# Mutating a nanobody against ribosomal protein eL30

The target is the eukaryotic large ribosomal subunit protein eL30.

Target sequence: MAKKSKKNAGDNINAKLQLVMKSGKYQFGRKSCLKALRTGKGKLVVVSSNCPPIQRSVIEYYAMLSKCGVHDYHGDNNDLGTACGKLFRISCLIITDVGDSDIIKTNE

Starting nanobody, numbered sequentially rather than by an antibody scheme: EVQLVESGGGLVQPGRSLTLSCAASGFTVSDAIMGWYRQAPGKQRELVAAITYQDTVYADSVKGRFTISRDNAKNSIYLQMNSLRPEDTALYYCAALLEDSDTDYWGQGTQVTVSS

A model of the two together, with the target as the first chain:
């Protein structure tokens, strides 16, 4: 099981998020996430572990319709905010351009 | 002081219709994502319908039969349930997510029983 410790998804996702913040395009918040999903501009939506159930339900619905991926972040909205380098809580984040990050593509 | 009060549940025969109401206080329904969830005995709570700022969402099992709507003057939402089936039997909850809230608010639920 050493493979699990060296490929911890939480550690990998934070580094990939940082690269999106530096080189990609993204928006925070439920209105922006839903708008991007409804208009088909989202590539990946990231939701915190404490994302409200209604917000999660609607995000998942629109993501399925637009073929946008949904990533369940292993941390609450404080953790996700910190991971994105922000001074505020983030319950959901929509990535519209991954930039230099391979966050959508699994890296071996 | 956010409150959601559901009403309109009851016992109905298959094929009949029922309208659920949810009166909101402490916030304006047009400023929130509102939804109806249901929970049948022994099952997990599931989304039935939601109304966002500009759109509506339905579970596949109720599409074409149920309609969610909003009445801003009465600060309420409704669920019109047509062609009811025994599998629609559940406790139906009104839920709200306010613009600045990190948590959902839930009502007490109203029971809908469709008996054959």
């Amino acid at each position: 099981m050493a493979k699990k410790s060296k490929k911890n998804a939480g550690d990998n996702i934070n580094a990939k998020l940082q690269l999106v913040m530096k080189s990609g395009k993204y928006q925070f918040g439920r209105k922006s996430c839903l708008k991007a999903l409804r208009t088909g501009k989202g590539k990946l939506v990231v939701v915190s572990s404490n994302c409200p159930p209604i917000q999660r339900s609607v995000i998942e619905y629109y993501a399925m319709l637009s073929k946008c991926g949904v990533h369940d972040y292993h941390g609450d909205n404080n953790d996700l905010g910190t991971a994105c380098g922000k001074l505020f809580r983030i319950s959901c984040l929509i990535i519209t351009d991954v930039g230099d990050s391979d966050i959508i593509k699994t890296n071996e | 002081e956010v409150q959601l009060v559901e009403s309109g549940g009851g016992l109905v025969q298959p094929g009949r219709s029922l309208t659920l109401s949810c009166a909101a206080s402490g916030f304006t329904v047009s400023d929130a994502i509102m939804g109806w969830y249901r929970q049948a005995p022994g099952k997990q709570r599931e989304l039935v319908a939601a109304i966002t700022y500009q759109d509506t969402v339905y579970a596949d099992s109720v599409k074409g039969r149920f309609t969610i709507s909003r009445d801003n003057a009465k600060n309420s939402i409704y669920l019109q349930m047509n062609s009811l089936r025994p599998e629609d039997t559940a406790l139906y909850y009104c839920a709200a997510l306010l613009e600045d809230s990190d948590t959902d608010y839930w009502g007490q639920g109203t029971q809908v029983t469709v008996s054959s």

All structures and binding outcomes here are computational predictions, and none has been measured.

## 1. T52V

With the starting design as the template, T52V raises predicted affinity for the target. In the binder's CDR2, Thr52 only grazes target Val58 and Tyr62, whereas Val52 packs against Val58. Valine has roughly threonine's shape with a methyl in place of the hydroxyl, which probably suits this nonpolar stretch of helix better. T52V joins the template.

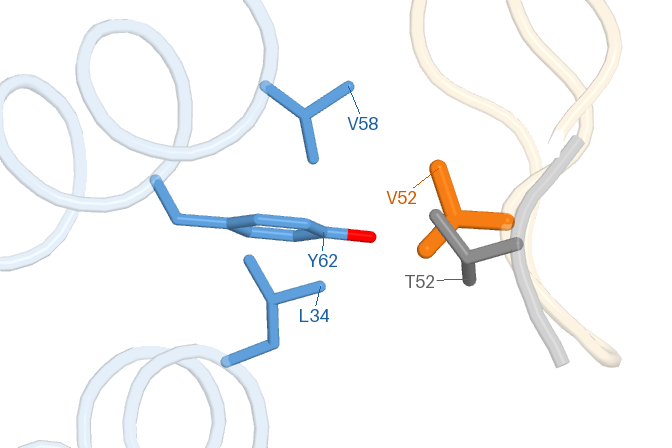
T52V beside target Leu34, Val58 and Tyr62, with the old side chain in gray, the new one in orange and target residues in blue. Only one of the repeated predictions is pictured each time, with dashes for its possible hydrogen bonds; only those that persist from model to model count as bonds in the text.

## 2. L97F

The L97F mutant is predicted to engage the target far less strongly than the template does. Leu97 in CDR3 nestles among target Arg30, Pro52, Ile54 and Gln55, but with phenylalanine there the binder has no reliable placement. The rigid ring is probably too large for that space, and leucine stays.

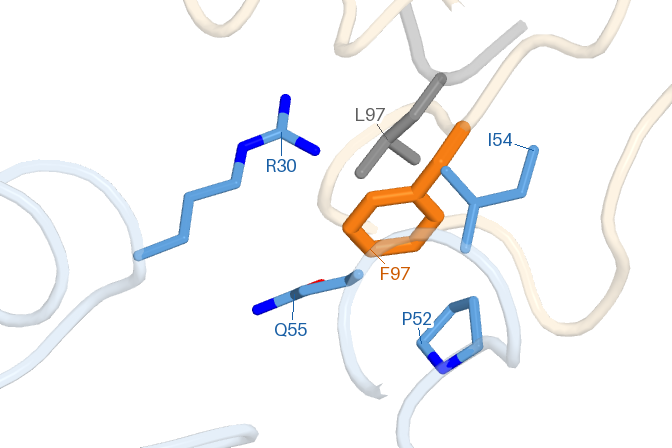
L97F among target Arg30, Pro52, Ile54 and Gln55.

## 3. V57I

When V57I is introduced, the modelled complex is tighter. Val57 in CDR2 rests against target Tyr61 and Tyr62. Isoleucine keeps both contacts and, with one more carbon, also reaches target Val58. Binder Tyr37 stops packing against target Ser57, but fuller coverage of the hydrophobic helix face seems to outweigh that loss. V57I is carried forward.

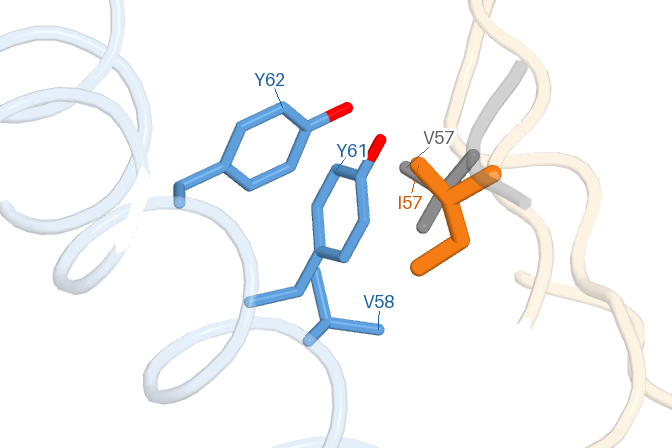
V57I with target Val58, Tyr61 and Tyr62.

## 4. Q54E

Q54E is predicted to be a wash. Neither glutamine nor glutamate at this CDR2 position holds a steady contact with the target, so the added negative charge apparently finds no partner. The template keeps Gln54.

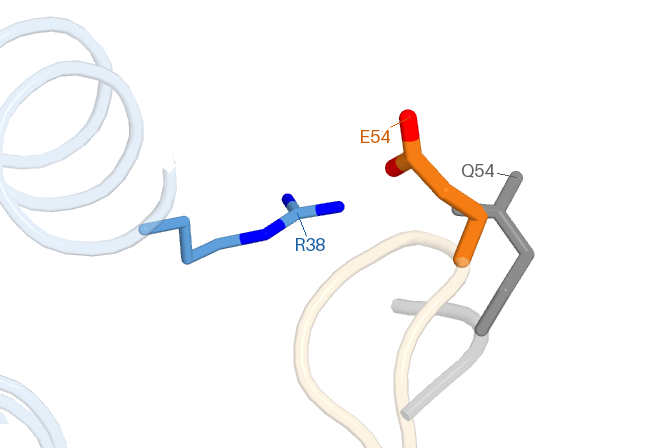
Q54E shown with target Arg38.

## 5. L97W

L97W is expected to leave the nanobody binding much less tightly. Where leucine fits between target Arg30, Pro52, Ile54 and Gln55, tryptophan gives no trustworthy model of the complex. Together with the phenylalanine result, this suggests that size and shape matter here as well as hydrophobicity. The mutation is dropped.

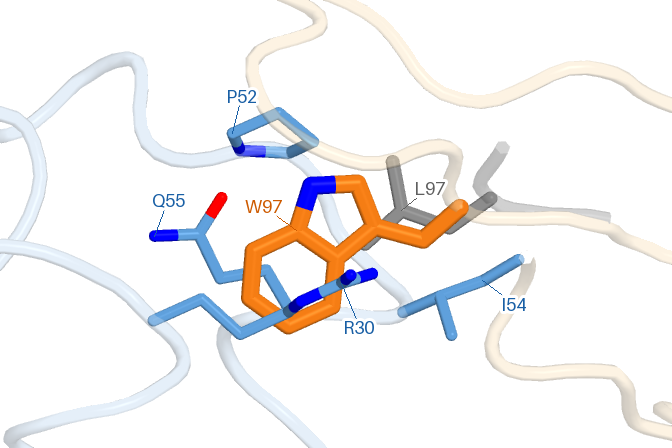
L97W among target Arg30, Pro52, Ile54 and Gln55.

## 6. T103F

T103F yields a binder computed to be about equivalent to the template. Thr103 in CDR3 only brushes target Pro52, and phenylalanine does no more despite its size. Extra hydrophobic surface generally helps only if it gets buried against something. Thr103 remains.

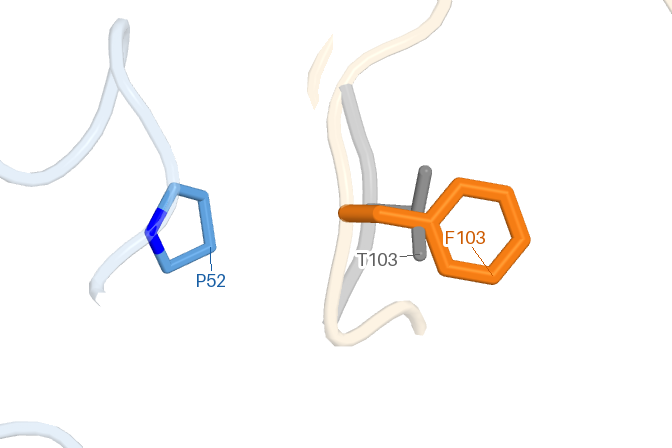
T103F near target Pro52.

## 7. Y53D

Relative to the template, Y53D keeps predicted affinity near baseline. Tyr53 in CDR2 lies against target Lys31, while aspartate instead forms a salt bridge with target Arg38. The trade looks even, perhaps because charged groups must shed water in order to pair up. Tyr53 is retained.

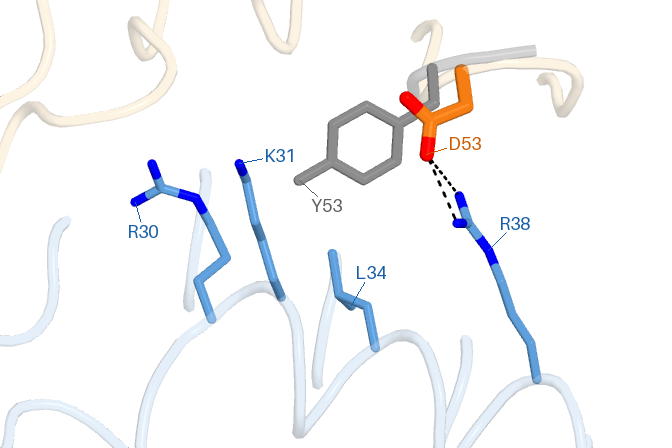
Y53D with target Arg30, Lys31, Leu34 and Arg38.

## 8. D104Y

The D104Y mutant is modelled as engaging the target more strongly than the template does. Asp104 in CDR3 contacts target Pro52, Pro53 and Ile54 and hydrogen-bonds to the Ile54 backbone. Tyrosine keeps only the two prolines, and binder Ala95 also loses its contact with Ile54. In return, binder Asp102 gains packing against target Pro52 and a hydrogen bond to target Ser91.

Aromatic rings sit well against prolines, and the swap spares the interface a partly buried charge. Either effect, or the new Asp102 contacts, could explain a gain that comes despite the lost backbone hydrogen bond. The template becomes T52V/V57I/D104Y.

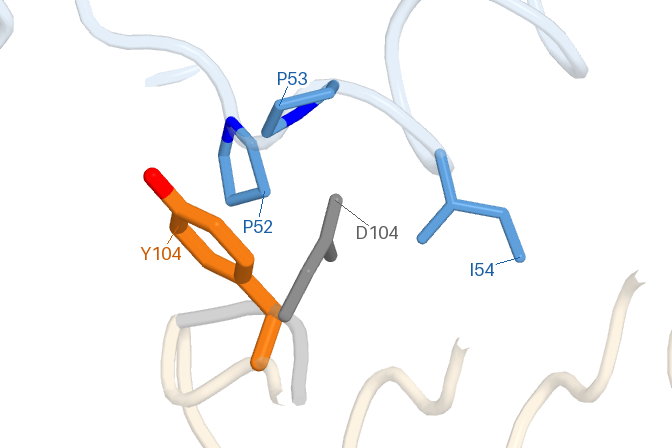
D104Y beside target Pro52, Pro53 and Ile54.

## 9. Y53P

With Y53P in place, the predicted complex is about as tight as before. The tyrosine's packing against target Lys31 gives way to a backbone hydrogen bond with target Arg38. Since tyrosine, aspartate and proline all fare alike, the interface seems to depend little on this side chain. The template is unchanged.

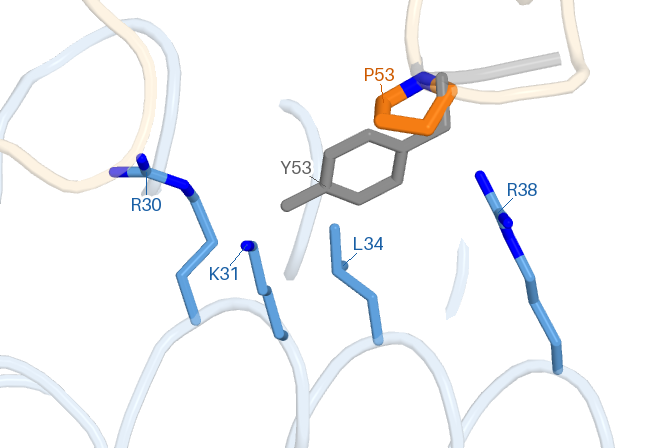
Y53P with target Arg30, Lys31, Leu34 and Arg38.

## 10. M34L

By the predictions, M34L is likely neutral. Met34 in CDR1 makes only glancing contact with target Ile54, and so does leucine. This position usually faces the nanobody's own core, which would explain why a conservative swap changes little. Met34 stays.

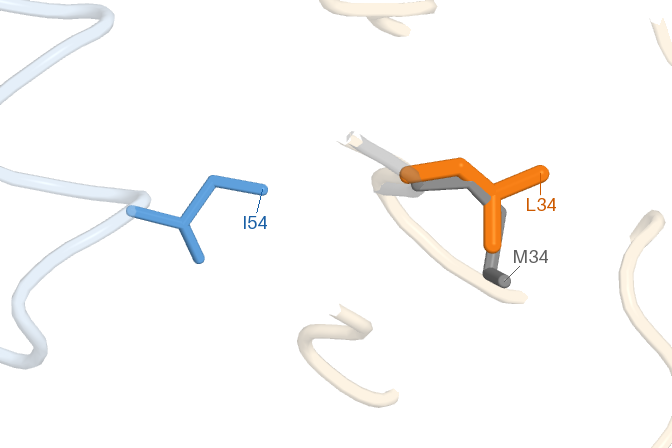
M34L near target Ile54.

## 11. G35L

G35L is predicted to leave the nanobody with a far weaker hold on the target. Gly35 in CDR1 just meets target Ile54, and the leucine mutant cannot be placed with confidence. Glycine's lack of a side chain probably leaves room for the target or for neighbouring binder residues. A position with little contact is therefore not always free to change, and glycine is kept.

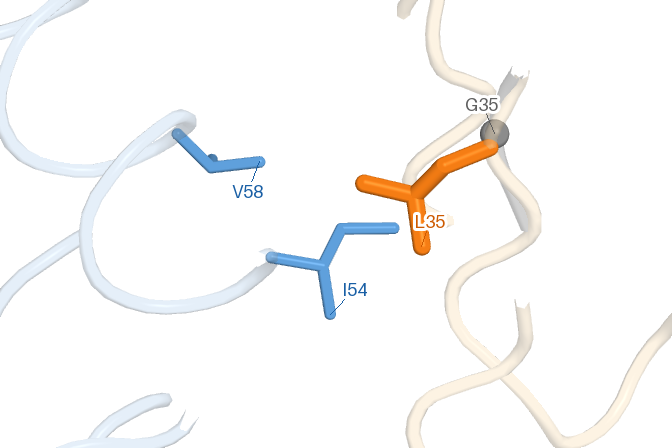
G35L overlaid on the template's pose, with target Ile54 and Val58.

## 12. L97W

Applied to the template that now carries Tyr104, L97W again yields a much looser predicted binder. Leucine's fit against target Arg30, Pro52, Ile54 and Gln55 is replaced by no dependable binding mode. The change elsewhere in CDR3 apparently makes no room for an indole ring, so Leu97 stays.

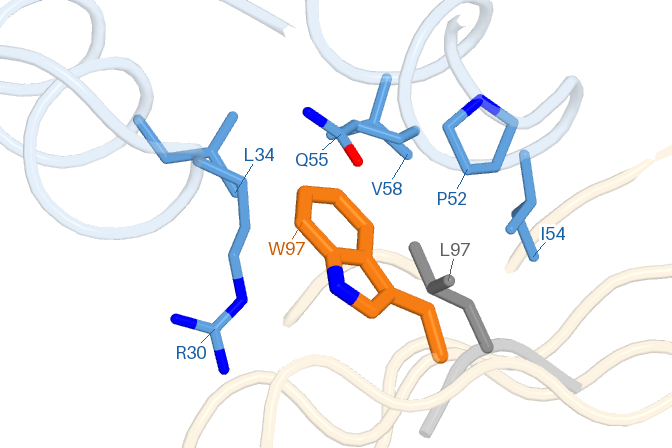
L97W with target Arg30, Leu34, Pro52, Ile54, Gln55 and Val58.

## 13. M34V

M34V holds computed affinity at about the template's level. Valine, like methionine and leucine, only skims target Ile54. Aliphatic side chains of different lengths seem to be tolerated here without adding anything to the interface, and the mutation is not taken up.

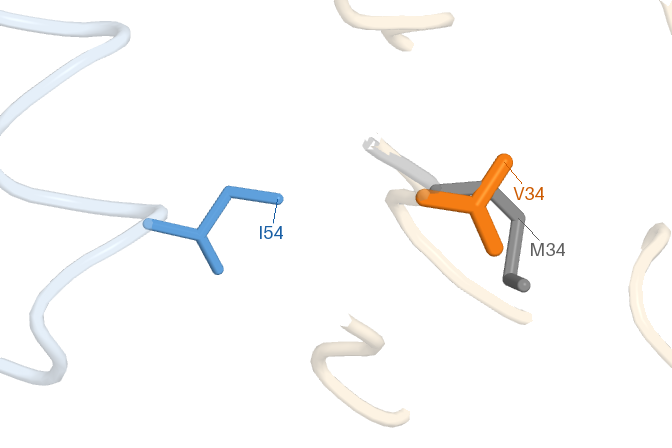
M34V near target Ile54.

## 14. D55I

The D55I mutant is expected to engage the target far more weakly than the template does. Asp55 in CDR2 hydrogen-bonds to target Tyr62, which an isoleucine side chain cannot do, and no convincing complex emerges for the mutant. The missing bond may be responsible, though a β-branched residue could also distort the CDR2 turn. Asp55 is retained.

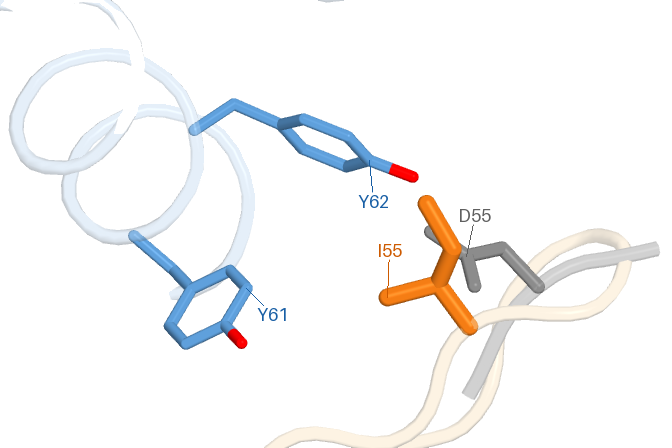
D55I beside target Tyr61 and Tyr62.

## 15. D100N

When D100N is introduced, predicted binding is essentially no different. Aspartate and asparagine at this CDR3 position both make only marginal contact with target Arg30, so the charge appears to contribute little despite the nearby arginine. The template keeps Asp100.

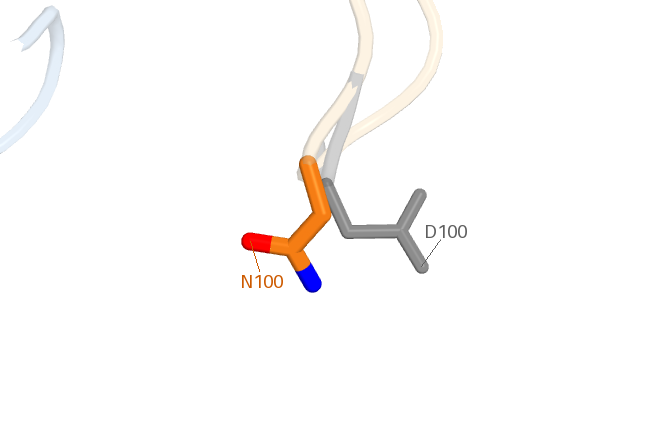
Close-up of D100N, with no target residue near enough to draw.

## 16. Y58M

Y58M is predicted to be neither a gain nor a setback. Binder Tyr58 in CDR2 hardly reaches target Tyr61, and the same goes for methionine. Elsewhere, binder Glu99 picks up packing against target Lys31, with no evident benefit. Tyr58 remains.

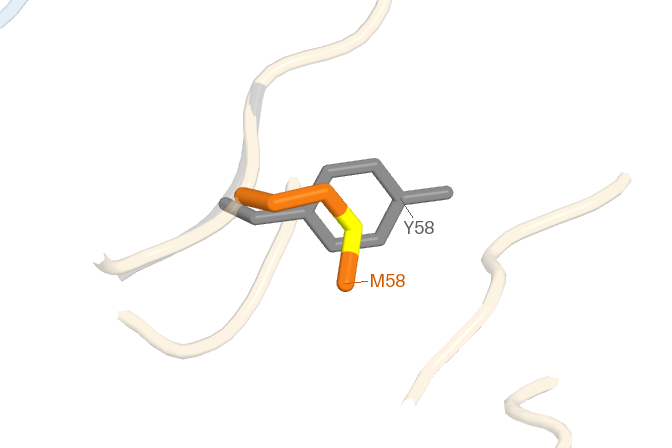
Close-up of Y58M, with no target residue in drawing range.

## 17. V52G

V52G is expected to leave the nanobody binding far less tightly. Val52 presses against target Val58, while glycine makes no lasting contact at all. Removing the side chain probably opens a gap and may also loosen CDR2. The order of valine, then threonine, then glycine fits a site that needs filling, preferably with something nonpolar. Val52 stays.

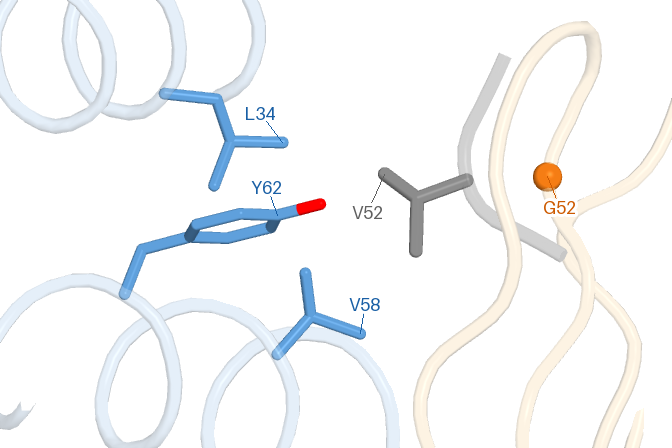
V52G with target Leu34, Val58 and Tyr62.

## What eL30 wants from a binder

The best design of the series is T52V/V57I/D104Y. It is predicted to bind far better than the start, and its interface is modelled with confidence.

Final sequence: EVQLVESGGGLVQPGRSLTLSCAASGFTVSDAIMGWYRQAPGKQRELVAAIVYQDTIYADSVKGRFTISRDNAKNSIYLQMNSLRPEDTALYYCAALLEDSDTYYWGQGTQVTVSS

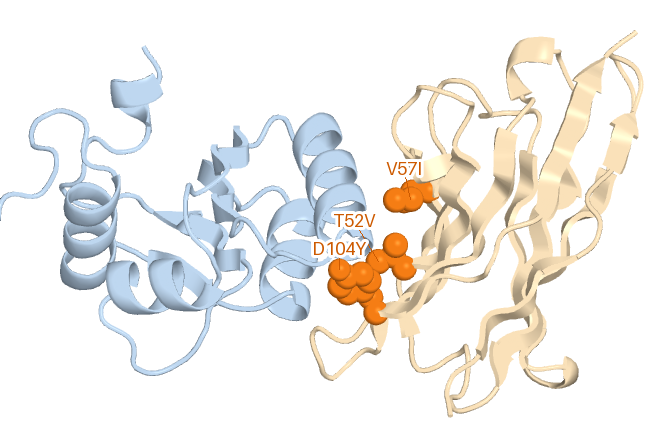
The whole final complex, with the target in pale blue, the binder in pale orange and the side chains that differ from the start as orange spheres.

The predictions favor well-fitted nonpolar side chains on two target patches. On the helix face bearing Val58, Tyr61 and Tyr62, they prefer the binder's branched aliphatic Val52 and Ile57. Around target Pro52, Pro53 and Ile54, they prefer leucine at binder position 97 and tyrosine over aspartate at 104. Binder Ile33, Tyr37, Leu47 and Trp106 add packing in and beside this second patch, though no mutant tests them.

Polar contacts surround this core in the model. The predictions favor keeping binder Asp55, which hydrogen-bonds to target Tyr62. The other polar contacts are untested: the binder's Tyr37 bonds to the target backbone and Ser57, its Leu98 and Ser101 make backbone hydrogen bonds with target Arg30, its Glu99 pairs with target Lys31, and its Asp102 bonds to target Ser91.

On the binder, the predictions argue against aromatic rings at 97, bulk at 35, a hydrophobic replacement such as isoleucine at 55, and removing the side chain at 52. Positions 34, 53, 54, 58, 100 and 103 accept the substitutions tried, but offer no predicted gain from them.